Side-chain preferences of an antibody Fv against a Pseudonocardiaceae carrier domain-containing protein

A phenylalanine on one of the target's helices, with an aspartate as its immediate neighbour, gave the site studied here its mixed hydrophobic and charged character. The target was a carrier domain-containing protein from Pseudonocardiaceae, possibly represented by a single domain.

Target sequence: MPTPAFDSILLRHLRFAPDGQPLEPDASLRELGLDSMRSVELLFDLEDHYQVTLDEEALNAATFATPRSLYDAVLRAGGSESGALAS

Starting antibody Fv: VH: EVQLLESGGGLVQPGGSLRLSCGASGFNFYFAEISWVRQAPQKGLEWVSGISGLLGITNYADSVKGRFTISRDNSRNTVYLQMNSLRAEDTAIYYCAKAMFDPRTKRLLAGLGPWGQGTLVTVSS VL: DIVMTQSPDSLAVSLGERATINCKSSQSLFDSDYGKNALAWYQQKPGQPPKVLISWASLRLSGVPDRFSGSGSGTDFTLTINSLQAEDVAVYFCQQTVSFPWTFGQGTRLEIK

Co-folded model of the target and the binder:
Amino acid sequence: MPTPAFDSILLRHLRFAPDGQPLEPDASLRELGLDSMRSVELLFDLEDHYQVTLDEEALNAATFATPRSLYDAVLRAGGSESGALAS
Amino acid sequence: EVQLLESGGGLVQPGGSLRLSCGASGFNFYFAEISWVRQAPQKGLEWVSGISGLLGITNYADSVKGRFTISRDNSRNTVYLQMNSLRAEDTAIYYCAKAMFDPRTKRLLAGLGPWGQGTLVTVSS
Amino acid sequence: DIVMTQSPDSLAVSLGERATINCKSSQSLFDSDYGKNALAWYQQKPGQPPKVLISWASLRLSGVPDRFSGSGSGTDFTLTINSLQAEDVAVYFCQQTVSFPWTFGQGTRLEIK
């Protein structure tokens, strides 16, 4: 389940996200305005925050489909909320 | 070092086909957006097509839509441009070029660099 | 499509003097997502591919001599070469990347007077 900290990073890259509403974990990121170039910037922000590197298997359109799928990929790469605070 | 190498150009008759290749090295190909830009003596520089890395999104100039297809093969670090139904006005040097990313700020830069050396496509009877 | 118009089409400038190349777009190049104008300048020497000099209208890229500078906003942009050197003989292009299709100016040929 994506956390508020994860969502705040994600929201910086979504052009069409509604103001003041929670980000639905299964919402389409493409419909919320994530494009290909912004997805690279988002990836780097997440890797920096969580101190992880997503491998080739994780770098695909399915991973970037929803907040949940992207958050799950961060967790699979070894990210955690406690590790993010340490960085 | 970042390198882009085009190949596949040549002489072809109108209505013919060619496939151009852009081999890439020295950067993370999975993130990269690669464009094809052509240069004709009479028309200057024209952006033709682009393909993104992560999402695989393609874009085309109206002048080539329906005739050209861009694709990428991440296992070979290569971008392709399949050119069908070629016309005399398609005669040009074709370059591939990489969208720029500032590694210090981790943000996009406007513009394309580096560019490959180009490959000549001549469409003539 | 956004039309990019350069002026002049060609110019001749003496060594050590200033060269000024203008680029005008048919629409604003301001990209609200980045808070910057999505305009790049390129140098192309004979027999070579274009080389990017300036990004975001005014950001000089690494390895580009300090004599090159870019300025402008909205629809009007300028490339300035202070103290022209012999190696600066080239064709210069502007390009917008605010919307597809990305478009280039027609080019400006710079020569030594």
């Amino acid at each position: 389940m994506p956390t508020p900290a994860f969502d705040s990073i994600l929201l910086r890259h979504l052009r069409f996200a509604p103001d003041g509403q929670p980000l639905e974990p299964d919402a389409s990121l493409r419909e919320l305005g994530l494009d290909s170039m912004r997805s690279v910037e988002l990836l780097f922000d997440l890797e920096d925050h969580y101190q992880v590197t997503l491998d080739e298997e994780a770098l695909n359109a399915a991973t970037f489909a929803t907040p949940r799928s992207l958050y799950d990929a961060v967790l699979r790469a070894g990210g955690s909320e406690s590790g993010a605070l340490a960085s | 070092e970042v390198q882009l190498l085009e190949s596949g150009g040549g002489l072809v008759q109108p209505g013919g086909s060619l496939r151009l290749s852009c081999g890439a090295s020295g950067f993370n190909f999975y993130f990269a957006e690669i464009s094809w830009v052509r240069q004709a003596p009479q028309k200057g520089l024209e952006w033709v097509s682009g393909i993104s890395g992560l999402l695989g999104i393609t874009n085309y100039a109206d002048s080539v839509k329906g005739r050209f297809t861009i694709s990428r093969d991440n296992s070979r670090n290569t971008v392709y441009l399949q050119m069908n139904s070629l016309r005399a006005e398609d005669t040009a040097i074709y370059y591939c070029a990489k969208a720029m990313f500032d590694p210090r700020t981790k943000r996009l830069l406007a513009g394309l660099g580096p560019w490959g050396q180009g490959t000549l496509v001549t469409v003539s009877s | 499509d956004i039309v990019m118009t350069q002026s002049p089409d060609s110019l001749a400038v003496s060594l050590g003097e200033r060269a000024t190349i203008n680029c005008k777009s048919s629409q604003s190049l301001f990209d609200s997502d980045y808070g910057k104008n999505a305009l790049a300048w390129y140098q192309q020497k004979p027999g070579q591919p274009p080389k990017v000099l300036i990004s975001w209208a005014s950001l000089r890229l690494s390895g580009v001599p300090d004599r090159f500078s870019g300025s402008g906003s909205g629809t009007d942009f300028t490339l300035t070469i202070n103290s022209l050197q012999a190696e600066d003989v080239a064709v210069y292009f502007c390009q917008q990347t605010v919307s597809f299709p990305w478009t280039f100016g027609q080019g400006t040929r710079l020569e030594i007077k």

All structures and binding effects came from building and scoring models of the interface, and none was measured. Antibody residues carry the prefix HC (heavy chain) or LC (light chain), and unprefixed residues belong to the target. Numbering runs sequentially along each chain and follows no antibody convention.

The phenylalanine, F44, shared the site with the nonpolar M37, V40, L43, L59 and F64, the acidic E41, D45 and E56, and the basic R15 and R38. Each step was made from, and compared with, the best variant so far, called the working design.

1. HC F101A reduced to a methyl group the CDR-H3 side chain that had rested against V40, E41 and F44. The substitution was predicted to impair binding and was not kept. The variant could not be placed reliably on the target, so its contacts were unknown, although alanine was probably too short to cover the surface beneath the ring.

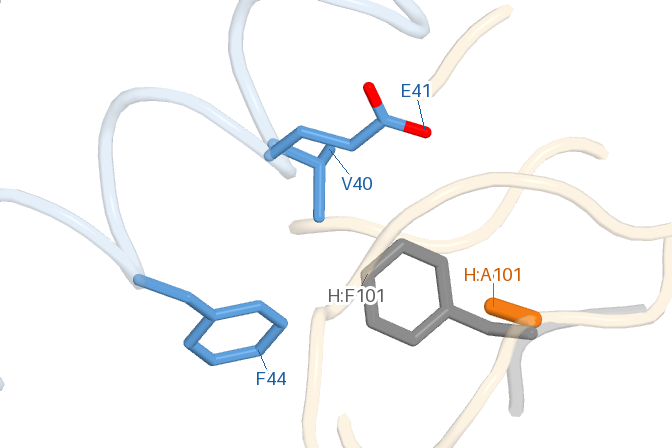
HC F101A is laid onto the earlier design's pose beside V40, E41 and F44, with the old side chain in gray, the new one in orange and target residues in blue. In every panel, a dashed line is a polar contact in that particular model; only those that persist from model to model count as bonds in the text.

2. HC S52D put an acid in place of a CDR-H2 serine that only grazed S36. Predicted binding was essentially unchanged, and the serine stayed. The aspartate lay more fully against S36, and HC Y30 picked up a contact with L59. The new carboxylate formed no hydrogen bond or salt bridge with the target, which may explain why closer contact brought no benefit.

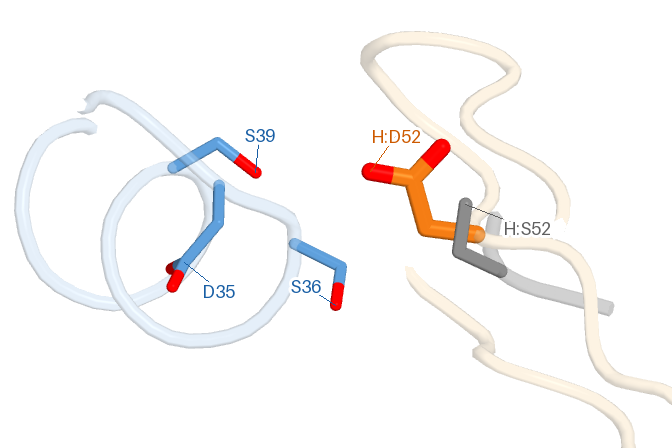
HC S52D is shown with D35, S36 and S39.

3. HC F31L exchanged an aromatic side chain for a smaller, branched one in CDR-H1, where the phenylalanine had touched V40, L43, F44 and L59. The variant was predicted to bind better and became the working design. Leucine kept only the contacts with L43 and F44, so added contact did not explain the result. Its shape may simply have fitted more easily against the helix.

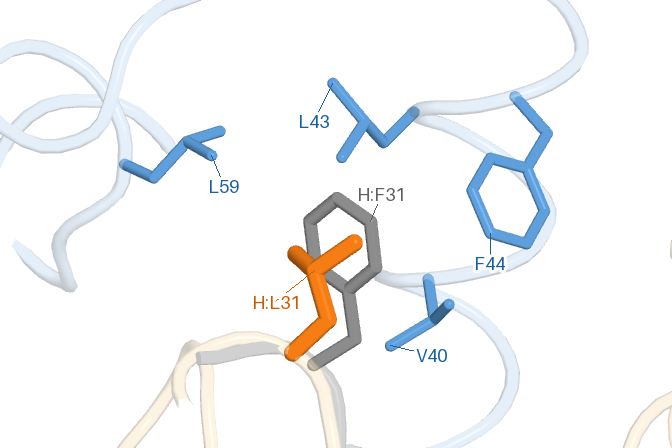
HC F31L is shown with V40, L43, F44 and L59.

4. HC Y30D/LC D33N altered the first CDR of both chains. The tyrosine had lain against E56 and L59, while the aspartate had formed salt bridges with R15 and R38. The pair was predicted to be harmful and was set aside. HC D30 brought a negative charge close to E56, and LC N33 gave up both salt bridges, though it still touched R38 and hydrogen-bonded to it. Repulsion, lost charge pairing or both could have been responsible.

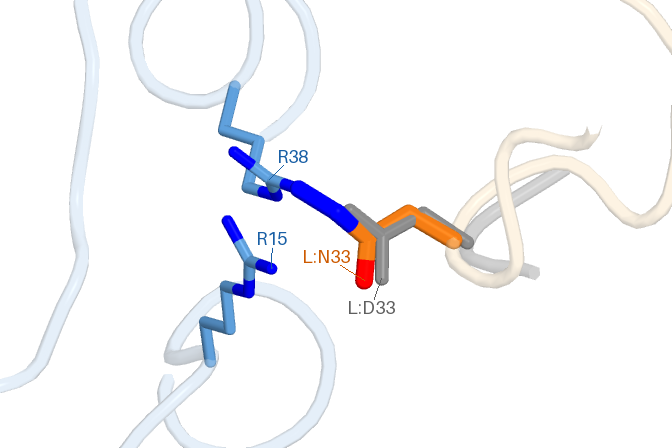
LC D33N is shown with R15 and R38.

5. HC L108Y enlarged a CDR-H3 residue that had contacted M37 and made a backbone hydrogen bond to E41. The result was a large predicted gain, and the tyrosine was carried forward. It preserved both interactions and extended across V40 and E41. Broader coverage of this helix by a flat ring probably outweighed two losses elsewhere, the contact of HC F101 with E41 and the salt bridge from LC D33 to R38.

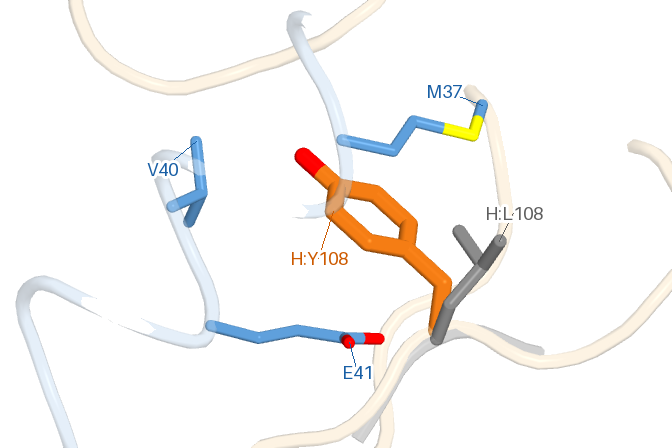
HC L108Y is shown with M37, V40 and E41.

6. HC S52R/L54W introduced two bulky residues into CDR-H2. The serine had scarcely reached S36, whereas the leucine had nestled among S39, V40, L59 and F64. This variant was predicted to bind far worse and was dropped. The arginine hydrogen-bonded to S36 and touched M37 and V40, and the tryptophan added N60 to the leucine's partners, while HC L55 lost touch with S39. These mostly richer contacts did not account for the outcome. Crowding or partial burial of the arginine's charge was plausible, but neither substitution could be blamed alone.

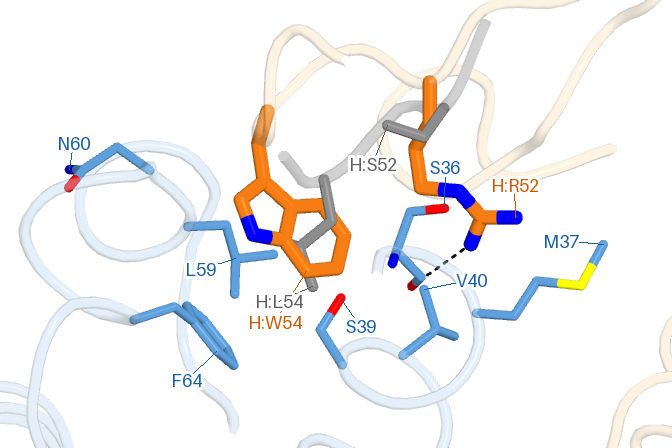
HC S52R/L54W is shown with S36, M37, S39, V40, L59, N60 and F64.

7. HC F101D replaced the ring that now covered V40 and F44 with a short acid. It was predicted to impair binding severely, so the phenylalanine remained. The aspartate made no stable contact with the target. In addition, the ring of HC Y108 came away from V40 and E41, and LC Y34 lost its hydrogen bond to E41. A carboxylate was probably ill suited to a nonpolar patch bordered by acids, and the phenylalanine may also have supported its neighbours.

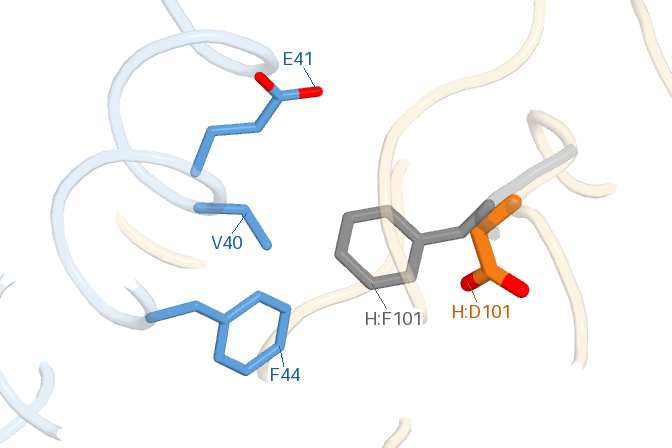
HC F101D is shown with V40, E41 and F44.

8. HC Y108R placed a flexible, positive side chain where tyrosine had spanned M37, V40 and E41. A predicted loss followed, and the working design kept its tyrosine. Arginine retained only the M37 contact and the backbone hydrogen bond, much as leucine had, and formed no salt bridge with E41. Taken together, the three residues suggested that this position rewarded coverage of the helix more than opposite charge.

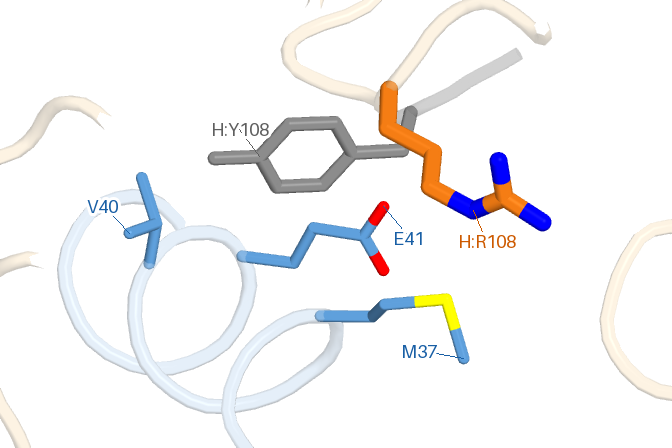
HC Y108R is shown with M37, V40 and E41.

9. HC L54E introduced an acid at the position that sat among S39, V40, L59 and F64. The substitution was predicted to be harmful and was not adopted. Glutamate lost those contacts and lay near the similarly charged E56. Although HC L55 gained contacts with V40 and L59 and a backbone hydrogen bond with A61, this apparently could not offset the repulsion and the lost hydrophobic packing.

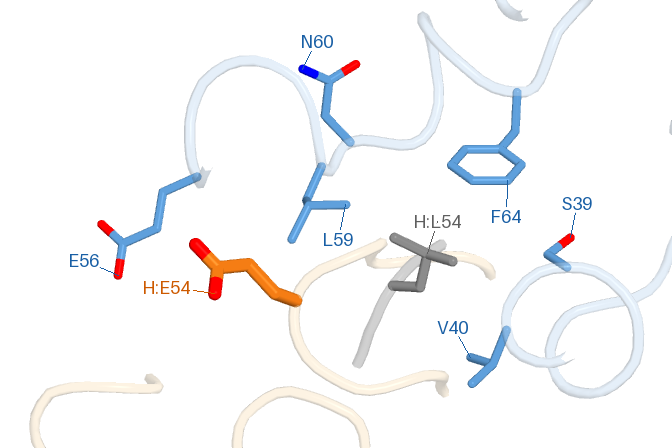
HC L54E is shown with S39, V40, E56, L59, N60 and F64.

10. HC L55F enlarged the adjacent leucine, which had touched S36, S39 and F64. The change was predicted to be harmless but of no clear benefit, and leucine was retained. The ring also reached N60 and A61, while HC L54 lost its contact with F64 and HC E33 its hydrogen bond to S36. What the larger residue gained seemed to come at its neighbours' expense.

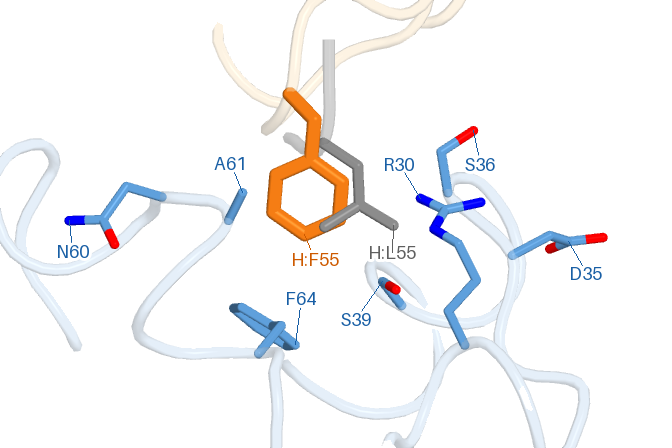
HC L55F is shown with target residues R30, D35, S36, S39, N60, A61 and F64.

11. HC R107E reversed the charge of a CDR-H3 residue that had leaned on E41 and formed a salt bridge with D45. The predicted loss was large, and the arginine stayed. Glutamate had no bridge to D45 and only brushed E41. The likely cause was electrostatic, since an acid now faced two acids on successive turns of the target helix.

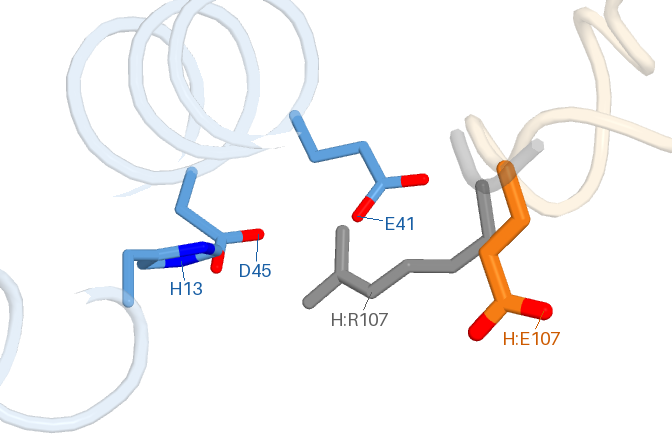
HC R107E is shown with H13, E41 and D45.

12. HC Y30N/R107Y replaced both the tyrosine lying against E56 and L59 and the arginine paired with D45. The variant was predicted to bind much worse and was discarded. HC N30 hydrogen-bonded to E56 but no longer reached L59, while HC Y107 touched H13 and E41 and hydrogen-bonded to D45. A neutral hydrogen bond may have been a poor replacement for the salt bridge, consistent with step 11, but the lost packing at HC position 30 could also have contributed.

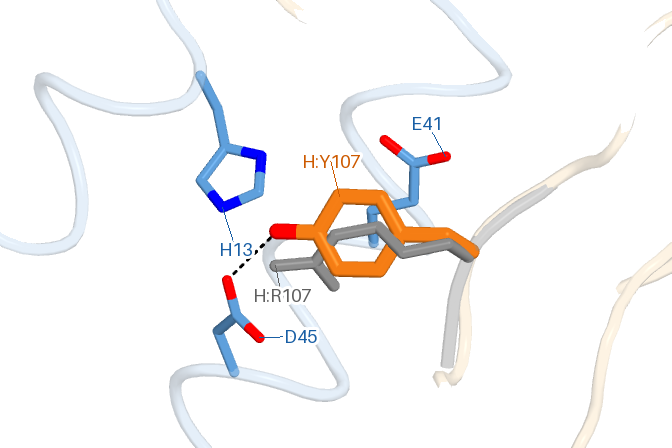
HC R107Y is shown with H13, E41 and D45.

13. LC Y34K substituted lysine for a CDR-L1 tyrosine that had contacted R38 and E41 and hydrogen-bonded to the latter. It was predicted to bind about equally well, leaving the working design as it was. Lysine formed a salt bridge with E41, and LC D31 and LC D33 each gained one with R38. The new ion pairs appeared roughly to balance the loss of the ring's packing.

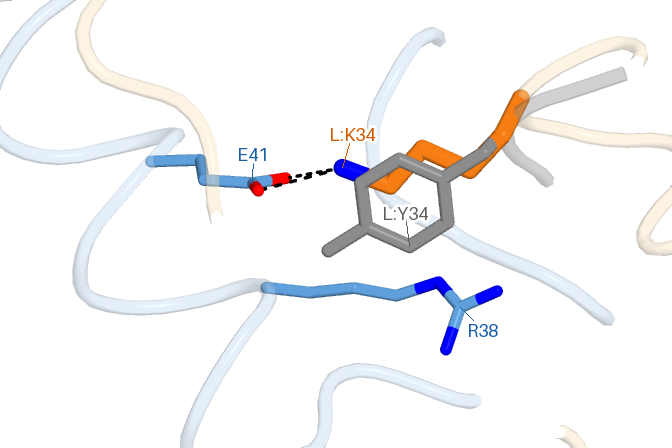
LC Y34K is shown with R38 and E41.

14. HC F101Q set a neutral, polar side chain in place of the ring over V40 and F44. It was predicted to be very harmful and was not kept. Glutamine made only marginal contact with either residue. Because alanine, aspartate and glutamine had all fared worse than phenylalanine, the simplest inference was that the position needed a large hydrophobic surface, and that avoiding a charge was not enough.

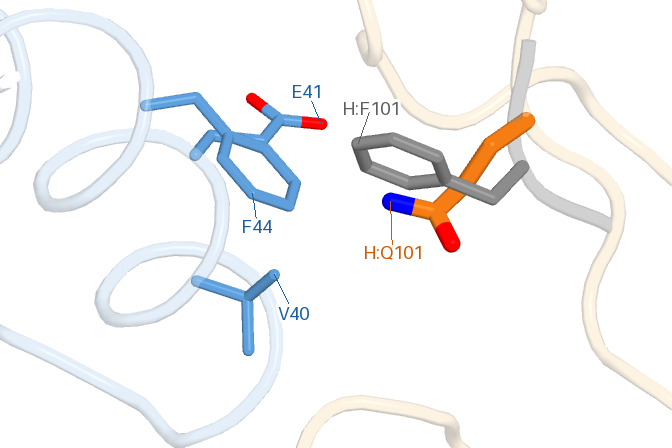
HC F101Q is shown with V40, E41 and F44.

15. HC Y30R/LC D33L changed the tyrosine beside E56 and L59 together with the aspartate that bridged to R15 and touched R38. The pair was predicted to improve binding and entered the working design. HC R30 formed a salt bridge with E56, lay along L59 and hydrogen-bonded to its backbone. LC L33 traded its predecessor's salt bridge for packing against H13, L14, R15 and R38, and HC R107 gained a bridge to E41. Charge pairing on one flank and nonpolar contact on the other may both have helped, but their contributions could not be separated.

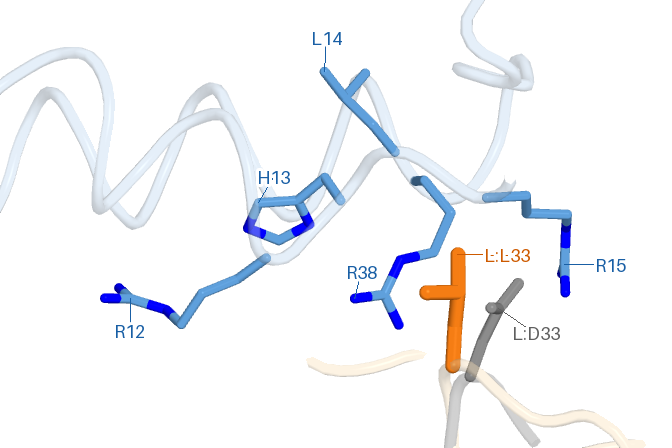
LC D33L is shown with R12, H13, L14, R15 and R38.

The best design of the series carried HC Y30R/F31L/L108Y and LC D33L. It was predicted to bind far better than the starting Fv, and its interface was modelled with confidence.

Final sequence: VH: EVQLLESGGGLVQPGGSLRLSCGASGFNFRLAEISWVRQAPQKGLEWVSGISGLLGITNYADSVKGRFTISRDNSRNTVYLQMNSLRAEDTAIYYCAKAMFDPRTKRYLAGLGPWGQGTLVTVSS VL: DIVMTQSPDSLAVSLGERATINCKSSQSLFDSLYGKNALAWYQQKPGQPPKVLISWASLRLSGVPDRFSGSGSGTDFTLTINSLQAEDVAVYFCQQTVSFPWTFGQGTRLEIK

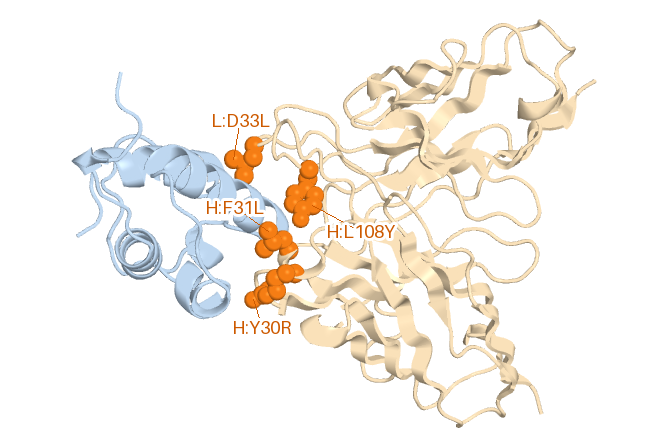
The final complex is shown with the target in pale blue, the antibody in pale orange and the side chains that differ from the start as orange spheres.

Against this target, the predictions favored hydrophobic coverage of the helix bearing M37, V40, L43 and F44. This was best supplied by phenylalanine at HC 101, tyrosine at HC 108 and leucine at HC 31, with leucine at HC 54 extending the patch to L59 and F64. Around that core they favored positive charge facing the target's acids, most clearly arginine at HC 107 opposite E41 and D45. Arginine at HC 30 and leucine at LC 33 were favored as a pair. There was more freedom at HC 52 (serine or aspartate), HC 55 (leucine or phenylalanine) and LC 34 (tyrosine or lysine).

The predictions argued against small or polar residues at HC 101, arginine at HC 108, and acids at HC 54 or HC 107. On the weaker evidence of paired substitutions, they also disfavored short polar or acidic residues at HC 30, tyrosine at HC 107, and simultaneous enlargement of HC 52 and HC 54, even though that enlargement added contacts.